Designing an antibody Fv against a PIN family toxin

The chemical problem at this site is how to grip a short loop of small residues, much of whose surface is backbone, while also suiting the neighbouring helices, where charged and hydrophobic side chains lie close together. The target is the PIN family toxin component of a toxin-antitoxin system from Azospirillaceae, possibly just one domain of it. All structures here are computer models, and the binding effects are predicted from them rather than measured.

Target sequence: MKVVLDTSVLVAGLDSAVGASRQVLLKVYDGELVPLASTALFLEYEDVLNRPRFLQRSGLDHGDVRRFLAAFALICSPVVIDISWRPVARDPNDDHVFEAAMNGGANAIVTHNVRDLLPAERFGMMVVTPGKLLRRLQP

Starting Fv: VH: QVQLVQSGAEVKKPGASVKVSCKASGYIFDDSTIHWVRQAPGQGLEWMGNINPDYDGTNYAEKFKNRVTMTRDTSISTAYMELSRLRSDDTAVYYCARVEYGTDETYWGQGTLVTVSS VL: DIVMTQSPLSLPVTPGEPASISCRSSQNMAELLIVTFLEWYLQKPGQSPQLLIYKVSMRYSGVPDRFSGSGSGTDFTLKISRVEAEDVGVYYCFQLNKEPFTFGQGTKVEIK

The two are predicted to dock like this:
Amino acid sequence: MKVVLDTSVLVAGLDSAVGASRQVLLKVYDGELVPLASTALFLEYEDVLNRPRFLQRSGLDHGDVRRFLAAFALICSPVVIDISWRPVARDPNDDHVFEAAMNGGANAIVTHNVRDLLPAERFGMMVVTPGKLLRRLQP
Amino acid sequence: QVQLVQSGAEVKKPGASVKVSCKASGYIFDDSTIHWVRQAPGQGLEWMGNINPDYDGTNYAEKFKNRVTMTRDTSISTAYMELSRLRSDDTAVYYCARVEYGTDETYWGQGTLVTVSS
Amino acid sequence: DIVMTQSPLSLPVTPGEPASISCRSSQNMAELLIVTFLEWYLQKPGQSPQLLIYKVSMRYSGVPDRFSGSGSGTDFTLKISRVEAEDVGVYYCFQLNKEPFTFGQGTKVEIK
């Protein structure tokens, strides 16, 4: 199953041992989910995960984040943005999440901020929380 | 003040079932993963499983998978652990716990003694 | 399953002196994800477990600074810089990196 992980999922999944976001990340590492990422999305991952507030809360340093992103990049299926989408995302900063999903042929966008990405459903893109995704994957 | 208050001690015969409740007082129940941990007399702590609020999913340790059911009722802020086909080696104190990382929001119940004897 | 092995299992201490407890995992806990969810609990006699340390080295709120955690990979340590009488009980390490989550066997700390 191909997914685009909003940055909120990485933040929550790295910061909590028991949350749905962490379970989604574990399924990525198990190969059940194929994460799609464009350069722009991956740069956002790097920016957000290196913010002082996240590092302090998670107990990670910049080196830890670098090692995670290096490993995660090897797992990601890269997406080339051939078509610039101008969706009506509520937050224009979320356009690159939507573009990665559409250009990569994702089955779902996984986010804690479903409201901000709901316009993507007009294009047949499923927008779900990590918890709702996990329910759909259960037999 | 947030507390987890568990149901009272129980005495059961082998082959019976027990259902232990864990009631949260305070604001936090709906978003919390609830773990169940037991401790046989004189023994260490043993993780049994959890129930996750984001997807109502349960995860059970393999040892208990066929005999345990963890549920919750958010309308009364209560989690439940039911253990069936009880054996004498199921005699233990059963704890519920809410664990939240990076915050001051980790709570354990007082424990529930379940005694299984013929 | 990740097996957590504590050493020593019994640790008699003299108040005012340092103490150290080792916990070793059967798998490298950093290999799954970069965050290591390794916790230390104290269970005082007749009480529920109480969290001391989370994410290897982060002290839980209200925990005295005489408690510290360290380690990486497979080897983790809880240190008490100066043991007090109230520190007696059983100490457990606990991993939450991979389900099923698992405790160490416990280390009983008692005044000699």

Numbering runs sequentially along each chain. Antibody residues are labelled heavy or light, and unlabelled residues belong to the target. At the start, the heavy chain meets Val18, Ala20 and the helix carrying Gly131, Leu134 and Arg135. The light chain covers Leu14 through Val18, the Arg22 helix and the region around Leu60. Each candidate is built on the baseline, meaning the best design so far.

1. Heavy Tyr55Glu/Gly57Gln comes with light Phe37Arg. Heavy Tyr55 lies against Ala20, Gly131 and Leu134, and its backbone hydrogen-bonds to Arg135. Heavy Gly57 has no consistent partner, while light Phe37 covers Asp15, Ser16, Ala17 and Arg22. The combination is predicted to weaken binding greatly and is dropped. The complex cannot be modelled with confidence, so the new contacts are unknown. Trading two interface rings for charges is a plausible cause.

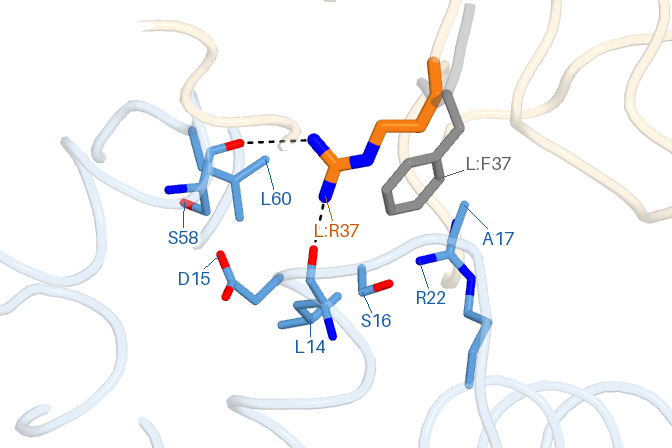
Light Phe37Arg, with the old side chain in gray, the new one in orange and target residues including Asp15, Ser16, Ala17 and Arg22 in blue. Dashes in these pictures mark polar contacts in a single prediction; the description keeps to bonds found in a majority of the models.

2. Light Leu96Asp changes a CDR-L3 residue that rests on Ala17. Predicted binding weakens, so leucine stays. No reliable placement emerges for this candidate, but a carboxylate beside an alanine methyl group would probably lose water without gaining a partner.

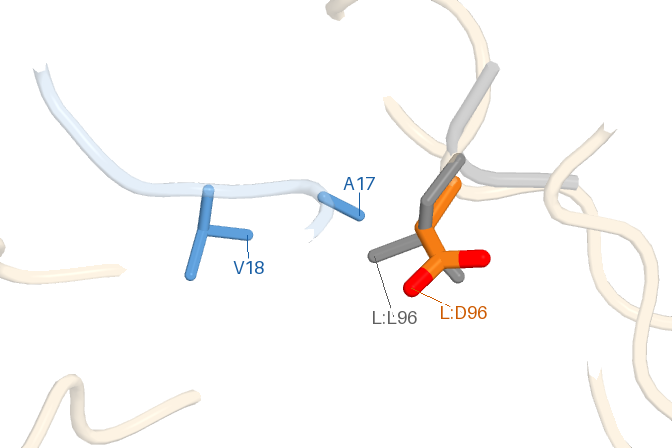
Light Leu96Asp beside target Ala17 and Val18.

3. Heavy Asp54Glu lengthens a CDR-H2 acid that hydrogen-bonds to the Ala20 backbone. This swap is predicted to strengthen binding greatly and enters the baseline. Glutamate keeps that bond, adds packing against Ala20 and uses its own backbone to bond to Arg135. Arg135 also gains a bond from the heavy Pro53 backbone and a salt bridge with heavy Asp56, while the heavy Tyr55 backbone switches from Arg135 to Gln138. The extra methylene seems to let the loop hold Ala20 while settling more favorably around Arg135.

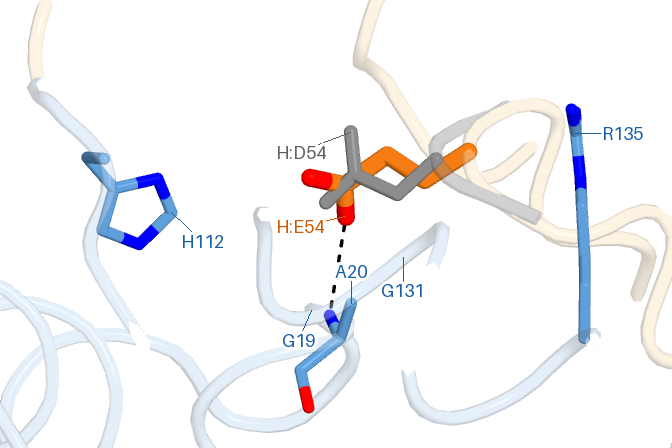
Heavy Asp54Glu with target Gly19, Ala20, Gly131 and Arg135.

4. Heavy Val99Thr alters a CDR-H3 residue with no persistent target contact. Binding is predicted to strengthen, and threonine is carried forward. It only grazes Val18, so the contacts do not explain the gain. A hydroxyl on a side chain of similar shape may suit the loop's own structure.

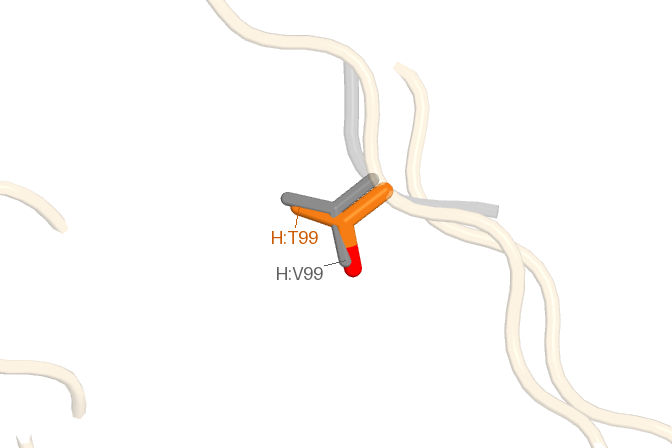
Heavy Val99Thr, with no target residue near enough to draw.

5. Heavy Asn50Trp is paired with light Lys55His/Phe101Ile. Heavy Asn50 has no regular contact, and light Phe101 sits against Val18. Light Lys55, in CDR-L2, forms a salt bridge with Asp15, bonds to the Arg57 backbone and touches Ser58. The prediction is much weaker binding, and the baseline stands. Histidine reaches Asp15 and Ser58 without the salt bridge, tryptophan and isoleucine make only marginal contact, and heavy Glu54 shifts from Ala20 to Gly131. Any of these changes could contribute.

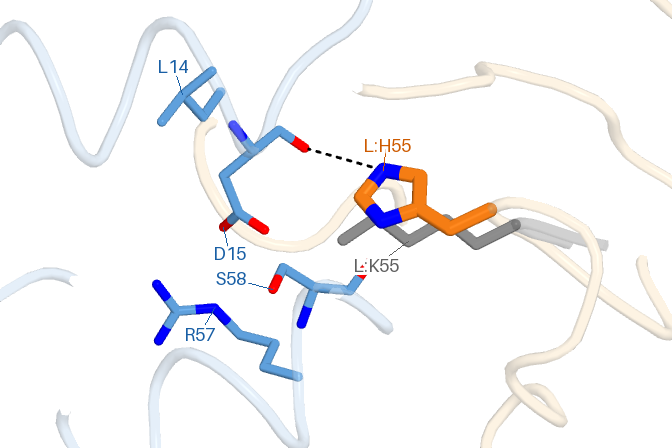
Light Lys55His near target Asp15, Arg57 and Ser58.

6. Light Phe37Val replaces the CDR-L1 ring that spans Asp15, Ser16, Ala17 and Arg22. By itself, this is predicted to weaken binding sharply, so phenylalanine remains. Valine reaches only Ala17, and the light Asn97 backbone loses its bond to Arg22. New hydrogen bonds from heavy Asp104 to Ser16 and Ala17 do not compensate. A broad, flat ring apparently covers this loop in a way that a short branched side chain cannot.

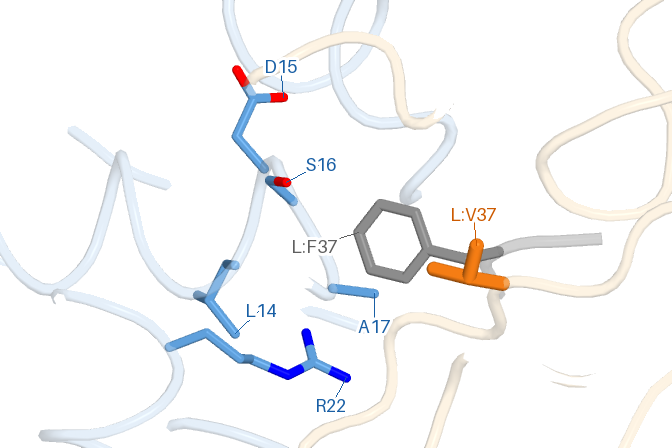
Light Phe37Val against target Asp15, Ser16, Ala17 and Arg22.

7. Heavy Tyr101Gly accompanies light Phe37Met/Leu96Ser. Heavy Tyr101 skims Asp15 through Ala17, light Phe37 covers that stretch plus Arg22, and light Leu96 meets Ala17. Modelled binding becomes far weaker, and none of the swaps is kept. Methionine retains the ring's partners except Asp15, while glycine and serine hardly reach the target. The backbone bonds from light Asn97 to Arg22 and heavy Tyr55 to Gln138 disappear. Thinning several side chains around one loop probably leaves it poorly enclosed.

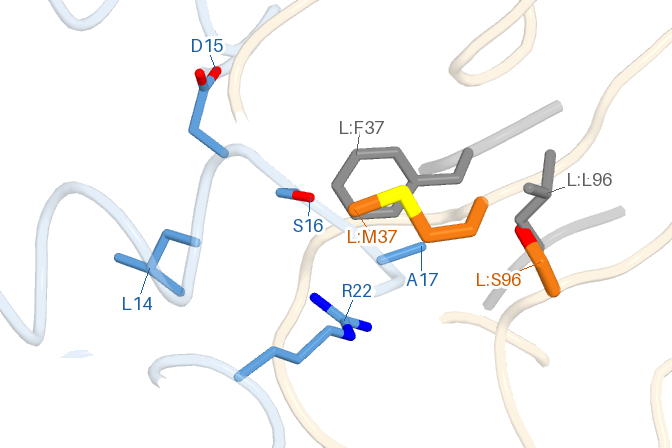
Light Phe37Met/Leu96Ser around target Asp15, Ser16, Ala17 and Arg22.

8. Light Lys55Gly removes the side chain that engages Asp15, Ser58 and the Arg57 backbone. A large predicted weakening follows, so lysine is retained. Glycine makes no lasting contact, and heavy Tyr55 also loses touch with Gln23. The missing salt bridge and hydrogen bond are the likely cause, consistent with candidate 5, although added loop flexibility could matter too.

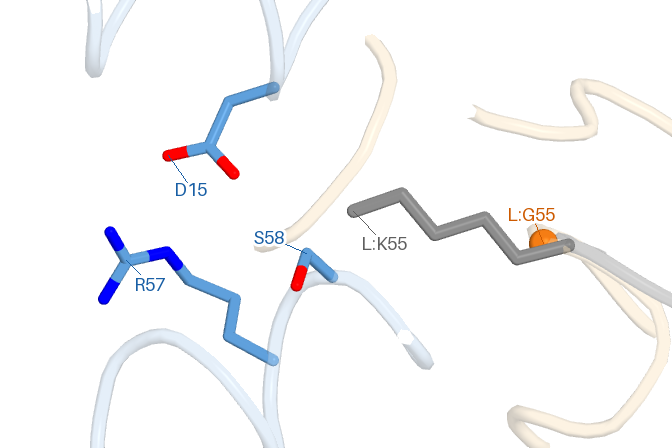
Light Lys55Gly with target Asp15, Arg57 and Ser58.

9. Light Leu96Ala shortens the side chain resting on Ala17. Predicted binding is essentially unchanged, and the baseline keeps leucine. Alanine makes only faint contact with Ala17, so bulk seems to count for little here. That suggests the aspartate in candidate 2 suffers from its charge more than from lost packing.

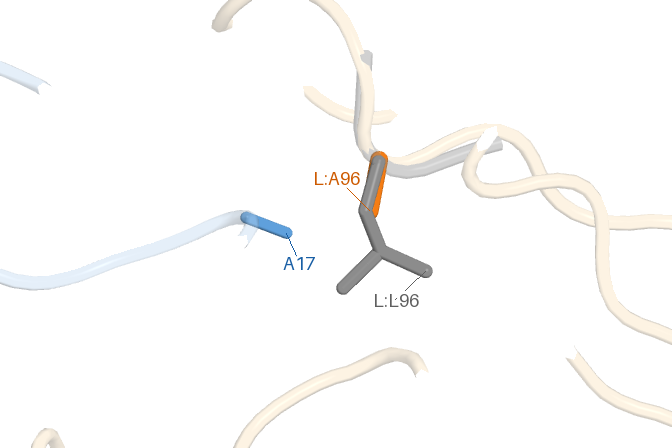
Light Leu96Ala next to target Ala17.

10. Heavy Glu54Asp/Tyr101Arg is combined with light Val35Leu. Heavy Glu54 holds Ala20 and Arg135, heavy Tyr101 brushes Asp15 through Ala17, and light Val35 leans on Leu60. Together they are predicted to weaken binding and are set aside. Aspartate keeps Ala20 but loses the Arg135 bond, arginine just reaches Ser16, and leucine adds Leu14. Undoing candidate 3 is the natural suspect, though the other swaps' effects cannot be separated.

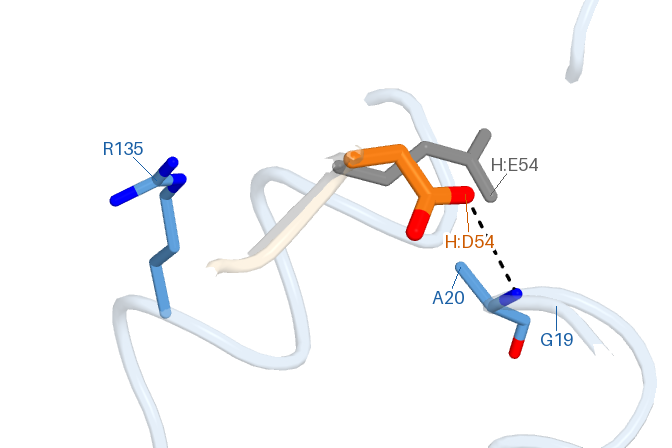
Heavy Glu54Asp beside target Gly19, Ala20 and Arg135.

11. Heavy Tyr55Trp enlarges a residue that contacts Ala20, Gln23, Gly131 and Leu134 and bonds through its backbone to Gln138. There is no appreciable change in predicted binding, so tyrosine stays. Tryptophan picks up Gly19 and Arg135, gives up Gly131 and keeps the rest. This surface appears to accept either aromatic ring.

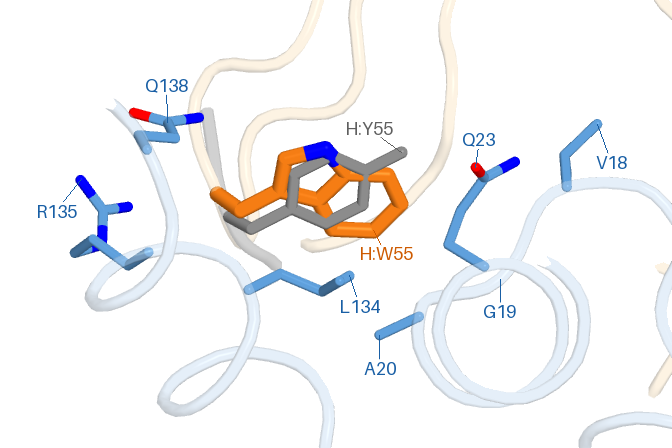
Heavy Tyr55Trp among target Gly19, Ala20, Gln23, Leu134, Arg135 and Gln138.

12. Heavy Tyr101Thr comes with light Ile34Pro/Met58Phe. Heavy Tyr101 lightly touches Asp15 through Ala17, light Ile34 meets Leu60, Asp64 and Phe68, and light Met58 skirts Gln56 through Gly59. The set is predicted to strengthen binding, and all three swaps join the baseline. Proline keeps Leu60 and Phe68 while exchanging Asp64 for Leu14, giving it more uniformly hydrophobic surroundings, and it may also stiffen CDR-L1. Phenylalanine lies against Gly59, whose lack of a side chain lets a ring approach the backbone. Threonine makes no sustained contact. Better light chain packing is a reasonable explanation, but no single swap can take the credit.

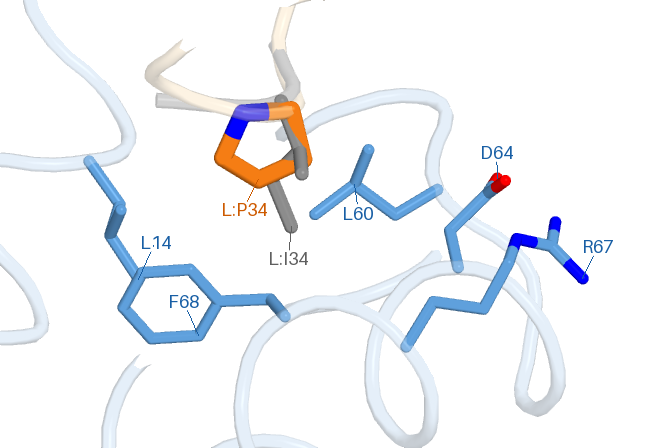
Light Ile34Pro with target Leu14, Leu60, Asp64 and Phe68.

13. Heavy Asn52Tyr/Gly102Ser is paired with light Leu33Val. Heavy Asn52 grazes Gly19 and Ala20, heavy Gly102 grazes Ser16, and light Leu33 rests against Tyr29. Binding is expected to weaken, leaving the baseline as it is. The new tyrosine contacts Val18 and bonds to Gln23, the serine backbone bonds to Arg57, and valine meets Leu14 and Arg22 instead of Tyr29. Meanwhile heavy Glu54 loses Ala20 and heavy Tyr55 loses Gln23. The added contacts may come at the expense of more useful ones.

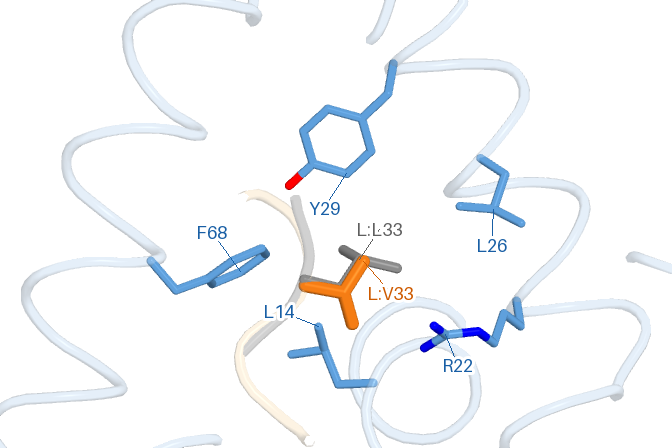
Light Leu33Val near target Leu14, Arg22, Leu26 and Tyr29.

14. Light Glu99Phe replaces a CDR-L3 acid that now only brushes Gln23. Computed binding stays about level, and the swap is not adopted. Phenylalanine touches Gln23 just as lightly, suggesting a peripheral position where neither side chain contributes much.

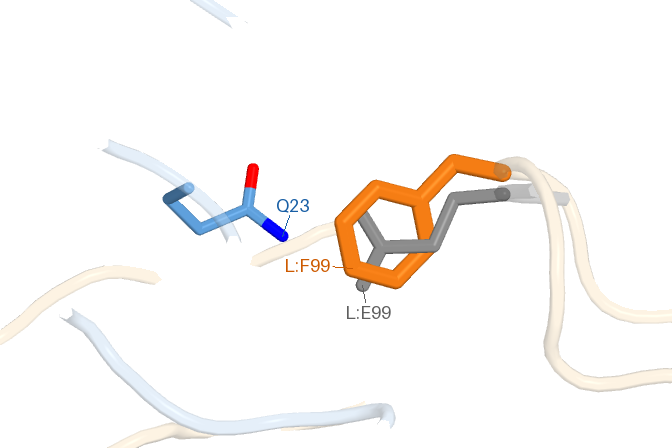
Light Glu99Phe beside target Gln23.

15. Light Val35Arg changes the CDR-L1 valine that sits against Leu60. The swap is predicted to weaken binding severely, so valine stays. Arginine still touches Leu60 and adds hydrogen bonds to the Ser58 and Gly59 backbones, but light Pro34 loses Leu60 and light Phe101 loses Val18. Fitting a long, charged side chain beside this hydrophobic patch probably costs more than those bonds return.

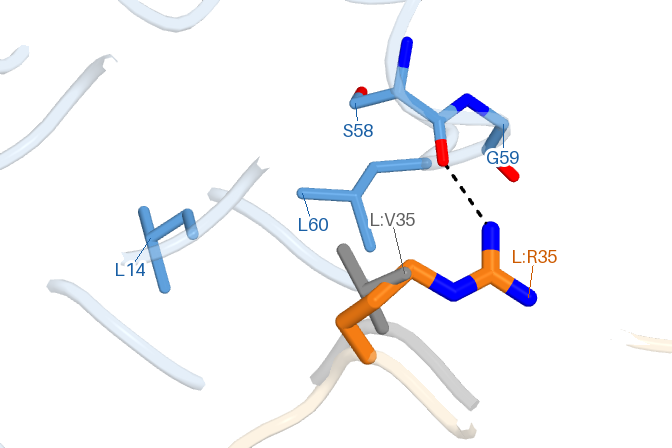
Light Val35Arg with target Leu14, Ser58, Gly59 and Leu60.

16. Light Val35Lys/Phe37Leu/Leu96Val alters the valine on Leu60, the ring over Asp15 through Ala17 and Arg22, and the leucine on Ala17. Much weaker binding is predicted, and the baseline holds. Lysine leaves Leu60 and scarcely reaches Gly59, the new leucine keeps only Ala17 and Arg22, and the new valine still meets Ala17. Light Phe101 again loses Val18. The earlier single swaps point to light positions 35 and 37 as the likely causes.

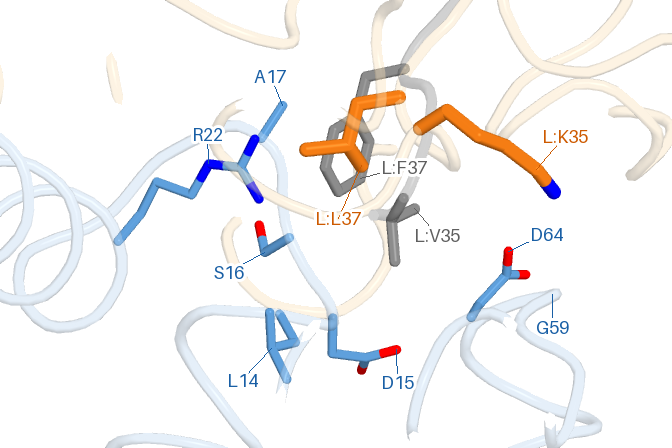
Light Val35Lys/Phe37Leu near target Asp15, Ser16, Ala17, Arg22 and Gly59.

17. Heavy Tyr55Trp is tried on the updated baseline, where tyrosine contacts Ala20, Gln23, Gly131 and Leu134. Predicted binding is again about the same, and tyrosine is retained. Tryptophan trades Gly131 for Gly19 and Arg135 and gains a backbone bond to Gln138, while heavy Glu54 moves from Ala20 to Gly131. The gains and losses plausibly cancel.

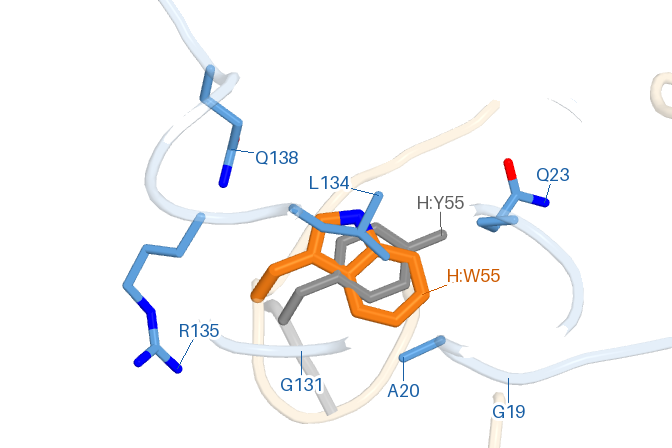
Heavy Tyr55Trp with target Ala20, Gln23, Gly131, Leu134, Arg135 and Gln138.

The best design overall is candidate 12, carrying heavy Asp54Glu/Val99Thr/Tyr101Thr and light Ile34Pro/Met58Phe. Its interface is modelled with confidence, and it is predicted to bind far more strongly than the starting Fv.

Final Fv: VH: QVQLVQSGAEVKKPGASVKVSCKASGYIFDDSTIHWVRQAPGQGLEWMGNINPEYDGTNYAEKFKNRVTMTRDTSISTAYMELSRLRSDDTAVYYCARTETGTDETYWGQGTLVTVSS VL: DIVMTQSPLSLPVTPGEPASISCRSSQNMAELLPVTFLEWYLQKPGQSPQLLIYKVSFRYSGVPDRFSGSGSGTDFTLKISRVEAEDVGVYYCFQLNKEPFTFGQGTKVEIK

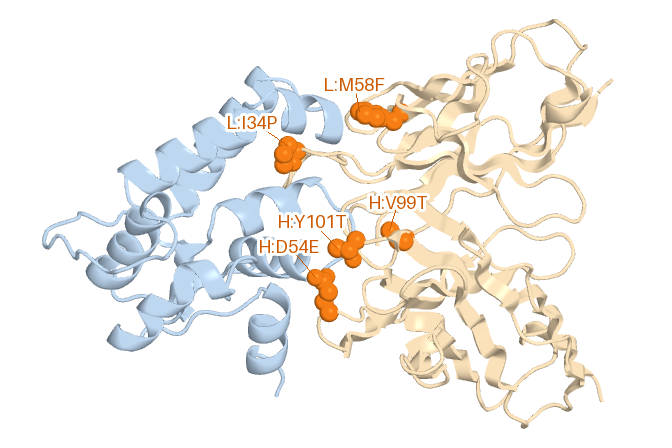
The whole final complex, with the target in pale blue, the Fv in pale orange and side chains that differ from the start as orange spheres.

On the light chain, the predictions favor phenylalanine at 37 to cover Asp15 through Ala17 and Arg22, lysine at 55 to pair with Asp15, and a compact hydrophobic residue at 35 against Leu60. On the heavy chain, they favor glutamate over aspartate at 54, between Ala20 and Arg135, followed by tyrosine or tryptophan at 55. Heavy Thr99 is preferred for reasons the contacts leave open, while light Pro34, light Phe58 and heavy Thr101 are supported only as a group. Heavy Thr33 and light Phe101 both contact Val18, though neither is tested alone.

There is room for alanine at light 96 and phenylalanine at light 99. The predictions argue against removing the ring at light 37, losing the lysine at light 55, or placing a long positive side chain at light 35 or an acid at light 96. They also favor preserving the existing packing over adding hydrogen bonds that displace it.